# Side-chain swaps in a minibinder for a 2'-5' RNA ligase superfamily protein

A loop proline, flanked by hydrophobic and acidic side chains, marks the site on this target, a 2'-5' RNA ligase superfamily protein. All structures and binding outcomes here are computed, not measured.

Target: MSFDLSVWALPDGATGADVRAAVQRCREGRHGDRHPDPRVVGFYRAITASYPDRPAGPGTPWEVAPLHASADHVEMNLDPTCADQVLLDIERLAAEHGLMLFDAQDGSVYPPPARVGH

Starting binder, 91 residues: GYEEKIAYLRKNIKRLKKLLPTYDFFRIAFTVFRIHYMLQEMKKEGLDKKPEYKEAKRQAMELFKIVRELFKEHMGLYYNEEGFDNKELNN

Predicted starting complex, target first:
Amino acid sequence: MSFDLSVWALPDGATGADVRAAVQRCREGRHGDRHPDPRVVGFYRAITASYPDRPAGPGTPWEVAPLHASADHVEMNLDPTCADQVLLDIERLAAEHGLMLFDAQDGSVYPPPARVGH
Amino acid sequence: GYEEKIAYLRKNIKRLKKLLPTYDFFRIAFTVFRIHYMLQEMKKEGLDKKPEYKEAKRQAMELFKIVRELFKEHMGLYYNEEGFDNKELNN
């Protein structure tokens, strides 16, 4: 059992519902644009510089290596016993690269939808 | 072993209690998952009838109820009500 996260490249102003819709389209086998989003490329490079996936080192947080990266998202399947710092780095890098973070366990999206103001 | 797994459960239950008032939703979610993971792993190993496991599970279930209300109130997320499952992200 892994802790499953993904980061998504969506237009500015996207909501949690937009992320969940993108996840659902991907689950249905619908593929997006084949051109990699620079935010996704930047995120992938940064997180794998800290936690290599090709090959994964000893004590790797990755249950599945290499990471599945596509044009608009990166999937991460985490060892539940990995250090908290791994999650903090993922959250920080997602924000730095303008990506929305999806928790596959409960459907949570980060950052939360602050623009709704409600 | 059993003792290490009980210690893992107890450690993460204590951590979850400390995290709840911080409203760090991402870390709360991961800590909930760690507890659930270990409860499931111990159940697969037939360790779920031991008294320490039963007590840890009882404490965990009380905390999970609080977490669900917290996420409902502050995140607008009703995970069980939405029935959303997306572990099949890309083939």
């Amino acid at each position: 059992m892994s802790f499953d996260l993904s980061v998504w490249a969506l237009p500015d102003g996207a909501t949690g519902a937009d992320v969940r819709a993108a996840v659902q389209r991907c689950r249905e086998g619908r593929h997006g644009d084949r051109h990699p989003d620079p935010r996704v490329v930047g995120f992938y490079r940064a997180i794998t510089a800290s936690y290599p996936d090709r090959p994964a080192g000893p004590g790797t947080p990755w249950e599945v290596a290499p990471l599945h990266a596509s044009a608009d998202h990166v999937e991460m399947n985490l060892d539940p016993t990995c250090a908290d710092q791994v999650l903090l780095d993922i959250e920080r890098l997602a924000a730095e690269h303008g990506l929305m973070l999806f928790d596959a366990q409960d459907g949570s999206v980060y950052p939360p939808p602050a623009r709704v103001g409600h | 072993g059993y003792e290490e797994k009980i210690a893992y459960l107890r450690k993460n239950i204590k951590r979850l209690k400390k995290l709840l008032p911080t409203y760090d939703f991402f870390r709360i979610a991961f800590t909930v998952f760690r507890i659930h993971y270990m409860l499931q792993e111990m159940k697969k190993e037939g360790l779920d009838k031991k008294p320490e496991y039963k007590e840890a599970k009882r404490q965990a279930m009380e905390l999970f109820k609080i977490v669900r209300e917290l996420f409902k109130e502050h995140m607008g997320l009703y995970y069980n009500e939405e029935g959303f499952d997306n572990k099949e992200l890309n083939n």

Each candidate is built on, and compared with, the best design so far. Residues belong to the binder unless marked as the target's.

## p.Arg34Glu and p.Leu89Phe

Q: Arg34, in helix 2, salt-bridges target Asp84 and hydrogen-bonds the target backbone at Pro80 and Cys82. Leu89 grazes target Arg27. Do these swaps destabilize association?

A: Yes, predicted association becomes far less stable, with no reliable pose. Glutamate probably repels target Asp84, though neither swap is tested alone.

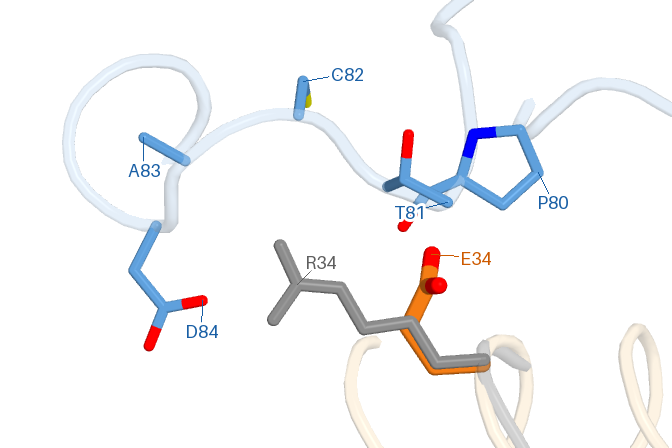
p.Arg34Glu near target Pro80, Cys82 and Asp84, with the old side chain gray, the new orange and target residues blue. Each close-up shows one of several predicted models, with close polar atoms joined by dashes; the text goes by what most predictions agree on, which may be fewer bonds.

## p.Lys87Phe

Q: Lys87, in helix 4, has no steady contact. Is phenylalanine likely to gain or lose affinity?

A: Likely to gain, and the swap is kept. Phe87 rests against target Gln105 and Asp106, the pose shifts, and Tyr78 pairs backbones with target Val109. The ring plausibly adds buried surface.

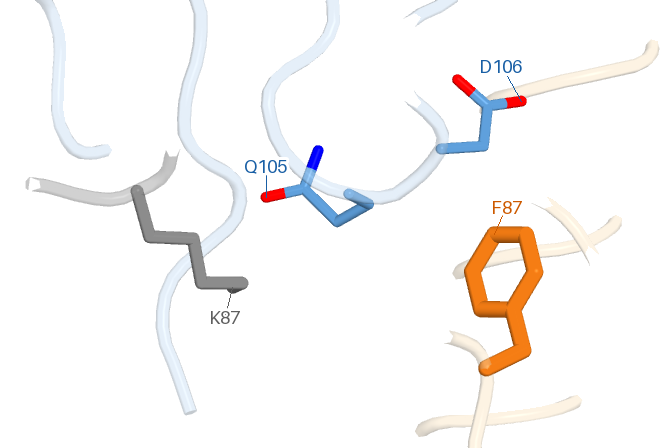
p.Lys87Phe beside target Gln105 and Asp106.

## p.Phe33Gly and p.Tyr79Lys

Q: Phe33, in helix 2, covers target Met1, Ser2, Phe3, Pro80 and Gln105. Loop residue Tyr79 brushes target Arg20. Should this pair be avoided?

A: Yes, predicted binding drops sharply, and no convincing complex forms. Glycine may leave a cavity and loosen the helix, though Lys79 could contribute.

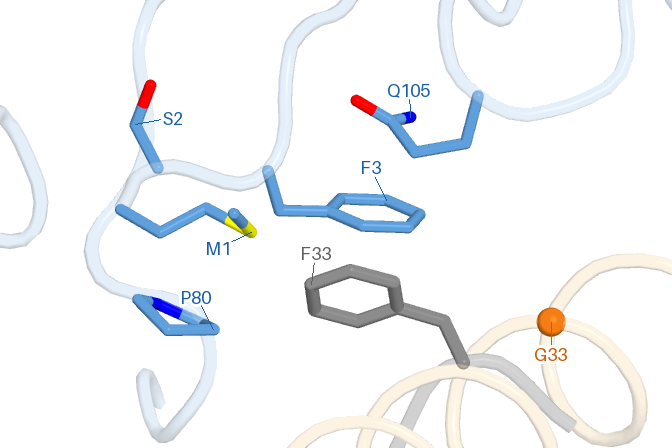
p.Phe33Gly amid target Met1, Phe3 and Pro80.

## p.Arg15Glu and p.Tyr37Asp

Q: Arg15, in helix 1, salt-bridges target Asp84. Tyr37, in helix 2, lies against target Met1 and Pro80. Which binds more tightly, this candidate or the best design so far?

A: The best design so far, by a wide predicted margin. The candidate's placement is uncertain, perhaps because Glu15 repels target Asp84, but the swaps are not separated.

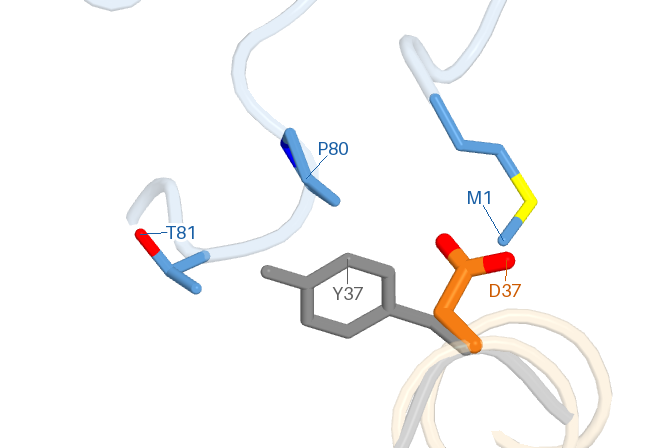
p.Tyr37Asp near target Met1, Pro80 and Thr81.

## p.Tyr37Leu and p.Phe87His

Q: Tyr37 meets target Met1 and Pro80, while Phe87 meets target Gln105 and Asp106. Does replacing both destabilize association?

A: Yes, modelled stability falls steeply, leaving no dependable pose. Shrinking both side chains may weaken two patches at once.

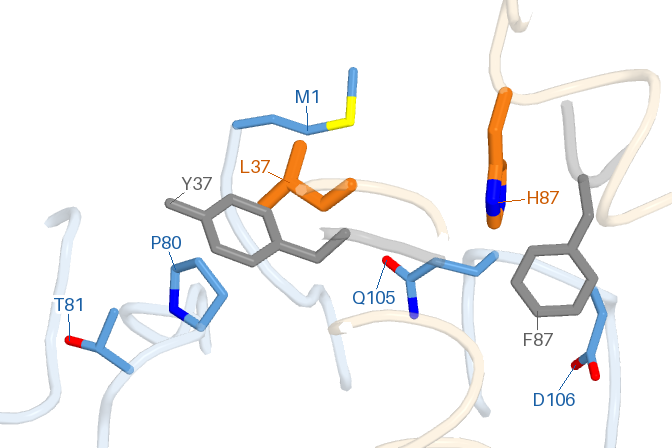
p.Tyr37Leu and p.Phe87His with target Met1, Pro80, Gln105 and Asp106.

## p.Tyr78Met and p.Tyr79Gln

Q: Loop residue Tyr78 touches target Thr15, Met100, Val109 and Pro111, pairing backbones with the valine. Tyr79 grazes target Arg20. Is affinity likely to rise or fall?

A: Likely neither; predicted affinity holds. Met78 keeps no steady contact, so the contacts do not explain this tolerance.

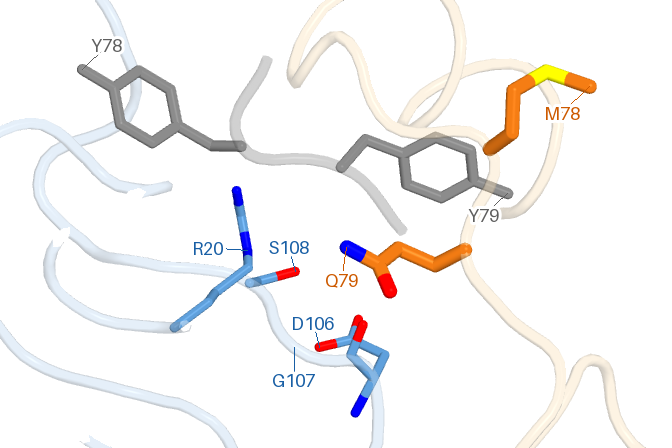
p.Tyr78Met and p.Tyr79Gln near target Arg20 and Asp106.

## p.Ala29Leu and p.Arg34His

Q: Ala29, in helix 2, just reaches target Asp103 and Tyr110. Arg34 bonds to target Cys82 and Asp84. Should these swaps be avoided?

A: Yes, computed binding drops heavily, with no settled pose. Histidine probably lacks the reach and charge for the salt bridge, and leucine may crowd the interface.

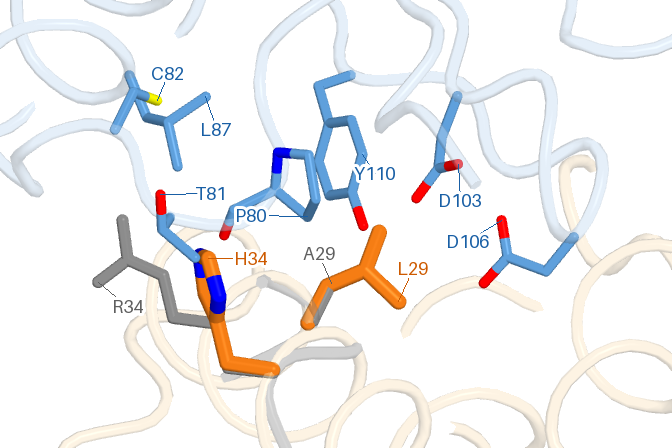
p.Arg34His and p.Ala29Leu near target Cys82, Asp103 and Tyr110.

## p.Arg34Tyr and p.Asn86Leu

Q: Arg34 holds target Cys82 and Asp84, while Asn86, in helix 4, skims target Gln105. Does this candidate or the best design so far bind more tightly?

A: Predictions strongly favor the best design so far. The candidate cannot be placed reliably. Every replacement of Arg34 suggests that arginine matters, although each has a companion swap.

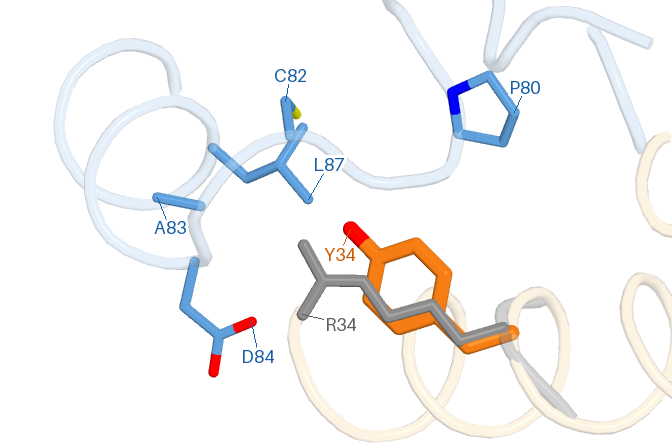
p.Arg34Tyr near target Pro80, Cys82 and Asp84.

## p.Phe26His and p.Phe33Met

Q: Phe26, in helix 2, nestles among target Leu5, Leu87, Glu91, Leu101 and Tyr110. Phe33 covers the target's N-terminus and Pro80. Do these swaps destabilize association?

A: Yes, predicted association is much less stable, and no clear pose emerges. Polar histidine may suit this greasy patch poorly, and losing the Phe33 ring may also cost.

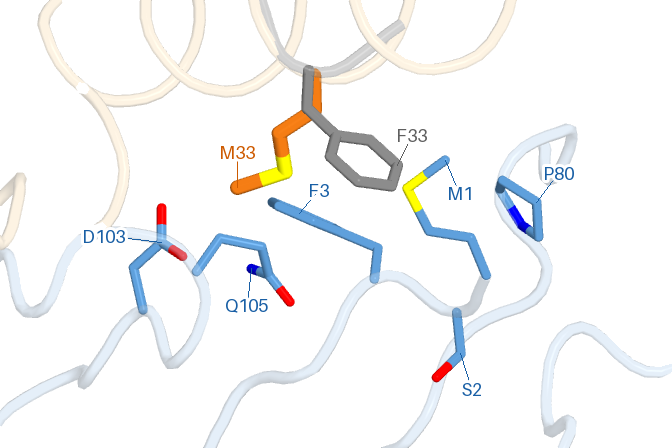
p.Phe33Met amid target Met1, Phe3 and Pro80.

## p.Phe71Lys

Q: Phe71, in helix 3, lightly touches target Ser108 and Tyr110. Is lysine likely to gain or lose affinity?

A: Likely neither; affinity is expected to hold. Lys71 salt-bridges target Asp106 and hydrogen-bonds target Ser108, but the cost of shedding water may offset those bonds.

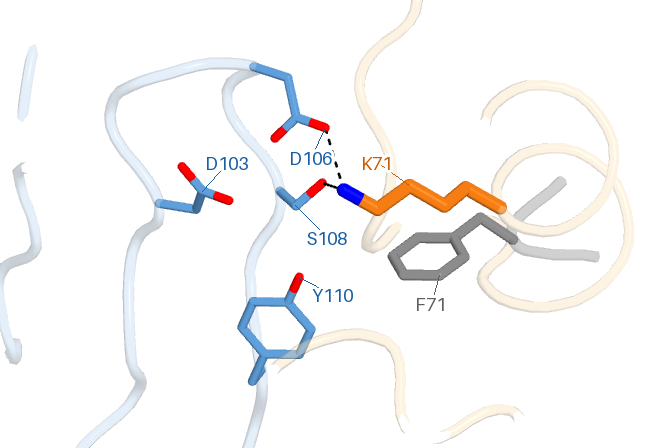
p.Phe71Lys beside target Asp106, Ser108 and Tyr110.

## p.Tyr37Leu and p.Tyr79Trp

Q: Tyr37 lies on target Met1 and Pro80, and Tyr79 brushes target Arg20. Should this pair be avoided?

A: Yes, predicted binding drops greatly. Leu37 keeps both partners and Trp79 reaches target Asp106, but the pose shifts, with His36 and Gln40 leaving target Met1. That rearrangement may explain the loss.

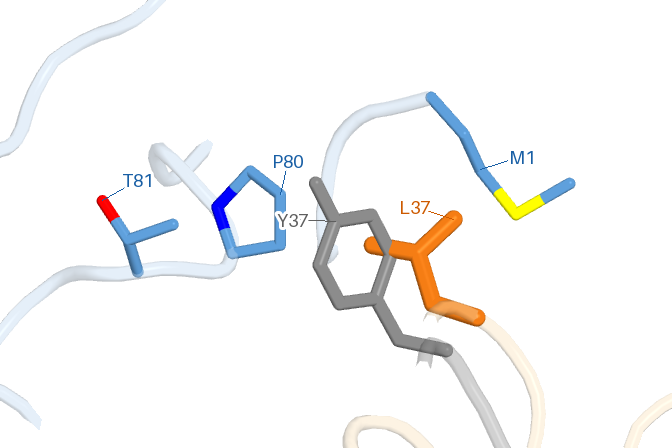
p.Tyr37Leu beside target Met1, Pro80 and Thr81.

## p.Tyr79Gln

Q: Tyr79 only grazes target Arg20. Which binds more tightly, the glutamine candidate or the best design so far?

A: The best design so far, as modelled. Gln79 has no steady contact, and Tyr78 loses its backbone bond to target Val109. The loop may be disturbed, though why this swap is tolerated alongside p.Tyr78Met is unclear.

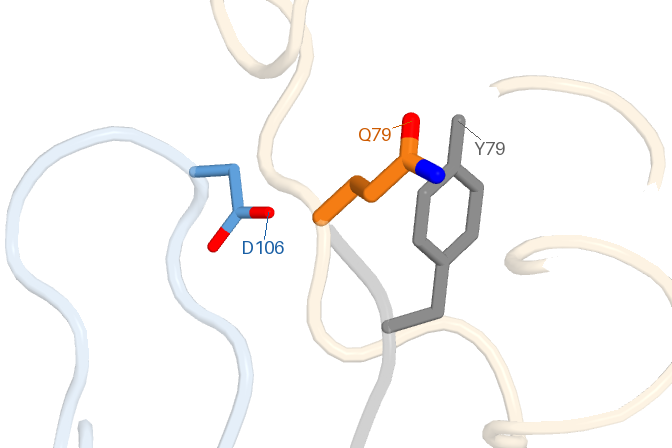
p.Tyr79Gln near target Asp106.

## p.Phe84Asn

Q: Phe84, in helix 4, scarcely reaches target Asp106. Does asparagine make association less stable?

A: Yes, computed stability falls. Asn84 makes no lasting contact, and Tyr78 lets go of target Thr15 and Val109. The phenylalanine may help position the binder's loop.

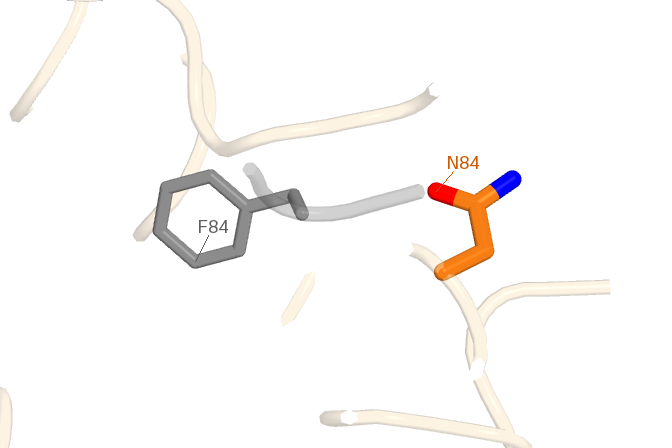
p.Phe84Asn, with no target residue close enough to draw.

## p.Phe71Lys and p.Leu77Glu

Q: Phe71 skims target Ser108 and Tyr110, and loop residue Leu77 skims target Thr15, Gly16 and Arg20. Is affinity likely to rise or fall?

A: It is predicted to rise greatly, and both swaps are kept. Lys71 again bonds to target Asp106 and Ser108. Glu77 hydrogen-bonds the backbone of target Gly16 and Ala17, while its own backbone bonds to target Arg20. Since Lys71 alone is neutral, Glu77 probably makes the difference, capping the start of a target helix, where free amide groups welcome a carboxylate.

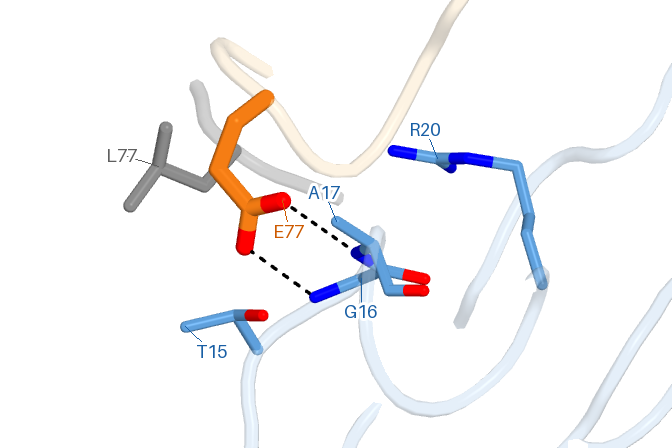
p.Leu77Glu beside target Thr15, Gly16, Ala17 and Arg20.

## p.Arg58Glu

Q: Arg58, in helix 3, has no regular target partner. Should reversing its charge be avoided?

A: Not necessarily; the swap is predicted to be neutral. Glu58 also lacks contacts, presumably lying outside the interface.

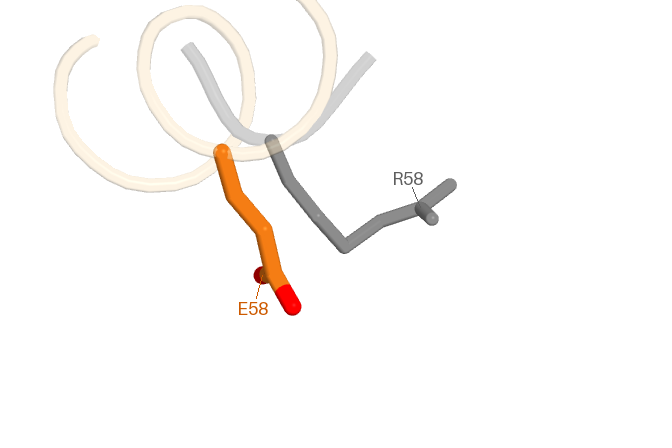
p.Arg58Glu, with no target residue close enough to draw.

## p.Phe26Leu and p.Tyr79Phe

Q: Phe26 occupies the target's leucine-rich patch, and Tyr79 now leans on target Asp106. Does this candidate or the best design so far bind more tightly?

A: The candidate is predicted to, and both swaps are kept. Leu26 retains all partners except target Leu5, Phe79 makes only glancing contacts, and Arg27 gains a salt bridge to target Asp84. That bridge may help, but neither swap can claim it alone.

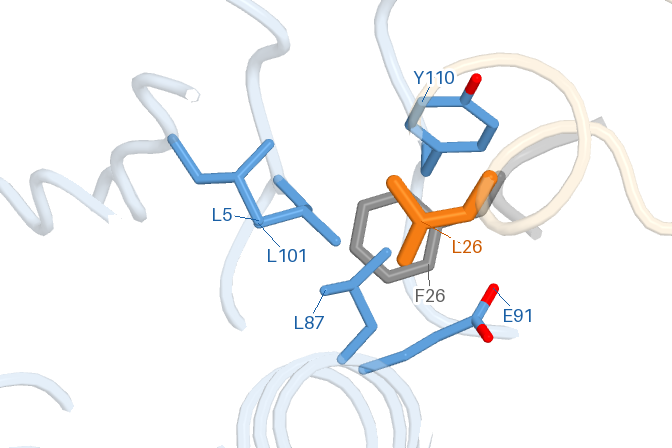
p.Phe26Leu among target Leu5, Leu87, Leu101 and Tyr110.

## p.Tyr37Asp and p.Tyr78Asn

Q: Tyr37 contacts target Met1 and Pro80, while Tyr78 contacts target Gly16, Arg20, Val109 and Pro111. Do these swaps destabilize association?

A: No, modelled stability is about the same. Asp37 hardly reaches its neighbors, but Asn78 preserves the backbone bond to target Val109, suggesting that neither ring is essential here.

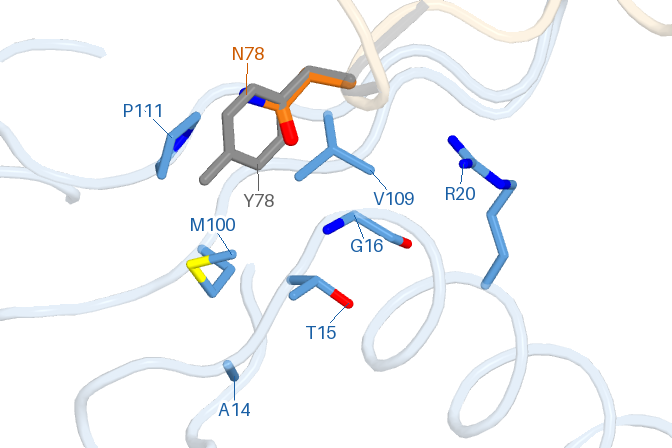
p.Tyr78Asn near target Gly16, Val109 and Pro111.

## p.Phe30His and p.Glu77Ala

Q: Phe30, in helix 2, sits against target Phe3, Pro80, Cys82 and Leu87. Glu77 engages target Thr15, Gly16 and Arg20. Is this candidate likely to gain or lose affinity?

A: It is expected to lose affinity. His30 adds a hydrogen bond to the target Pro80 backbone, while Ala77 keeps only the bond to target Arg20. Losing the helix cap, burying a polar ring, or both may be responsible.

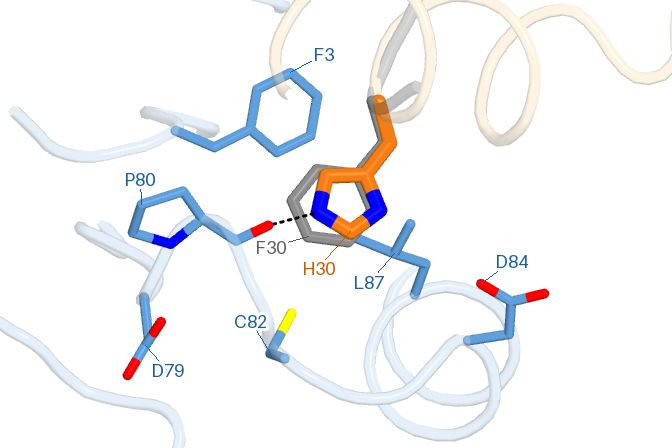
p.Phe30His among target Phe3, Pro80, Cys82 and Leu87.

## p.Tyr37Asp and p.Glu88Tyr

Q: Tyr37 rests on target Met1 and Pro80, and Glu88, in helix 4, has no steady contact. Should this pair be avoided?

A: No, it boosts predicted binding, and both swaps are kept. Asp37 hydrogen-bonds the target Met1 backbone, and Tyr88 lies against target Gln105 and Asp106. Trading an acid for a ring near that aspartate plausibly helps, though neither swap is isolated.

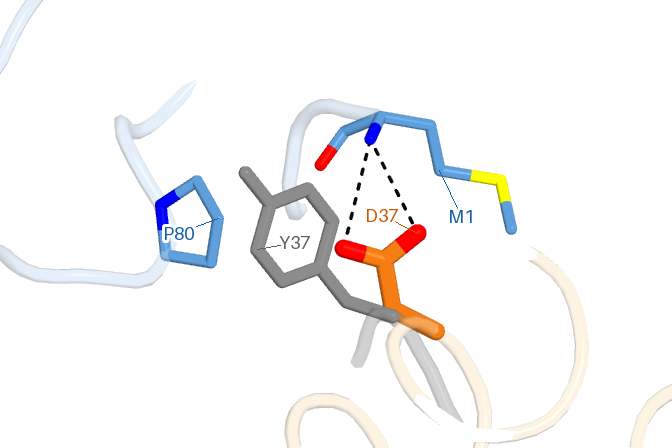
p.Tyr37Asp beside target Met1 and Pro80.

## The swaps carried forward

The best design overall combines p.Phe26Leu, p.Tyr37Asp, p.Phe71Lys, p.Leu77Glu, p.Tyr79Phe, p.Lys87Phe and p.Glu88Tyr. Its interface is confidently modelled, and its predicted binding is far better than the starting binder's.

Final binder: GYEEKIAYLRKNIKRLKKLLPTYDFLRIAFTVFRIHDMLQEMKKEGLDKKPEYKEAKRQAMELFKIVRELKKEHMGEYFNEEGFDNFYLNN

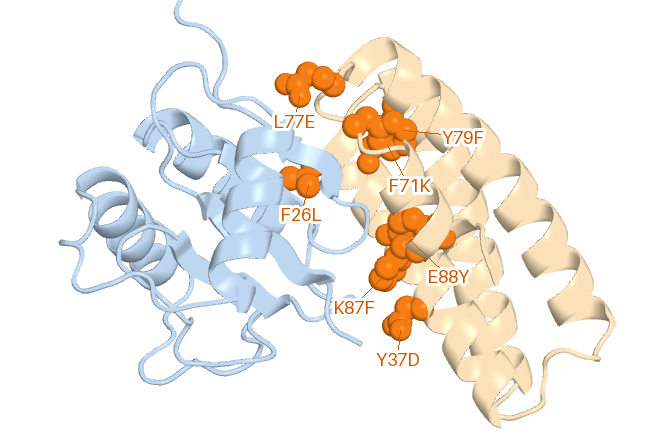
The final complex, with the target pale blue, the binder pale orange and side chains that differ from the start as orange spheres.

## What this target wants

The predictions favor a hydrophobic face on helix 2, with Leu26, Phe30 and Phe33 covering target Phe3, Pro80, Leu87 and Leu101. Beside it, Arg15, Arg27 and Arg34 pair with target Asp84.

They also favor glutamate at 77 to cap the target helix at Gly16, accompanied by Lys71, and aromatic rings at 84, 87 and 88 against target Gln105 and Asp106. Position 78 pairs backbones with target Val109 but tolerates other side chains, and aspartate at 37 fares differently with different companions.

Swaps to avoid, by these predictions, are asparagine at 84 and glutamine alone at 79. Evidence from paired swaps also argues against replacing Arg15, Phe33 or Arg34, against histidine at 26, 30 or 87, and against leucine at 37.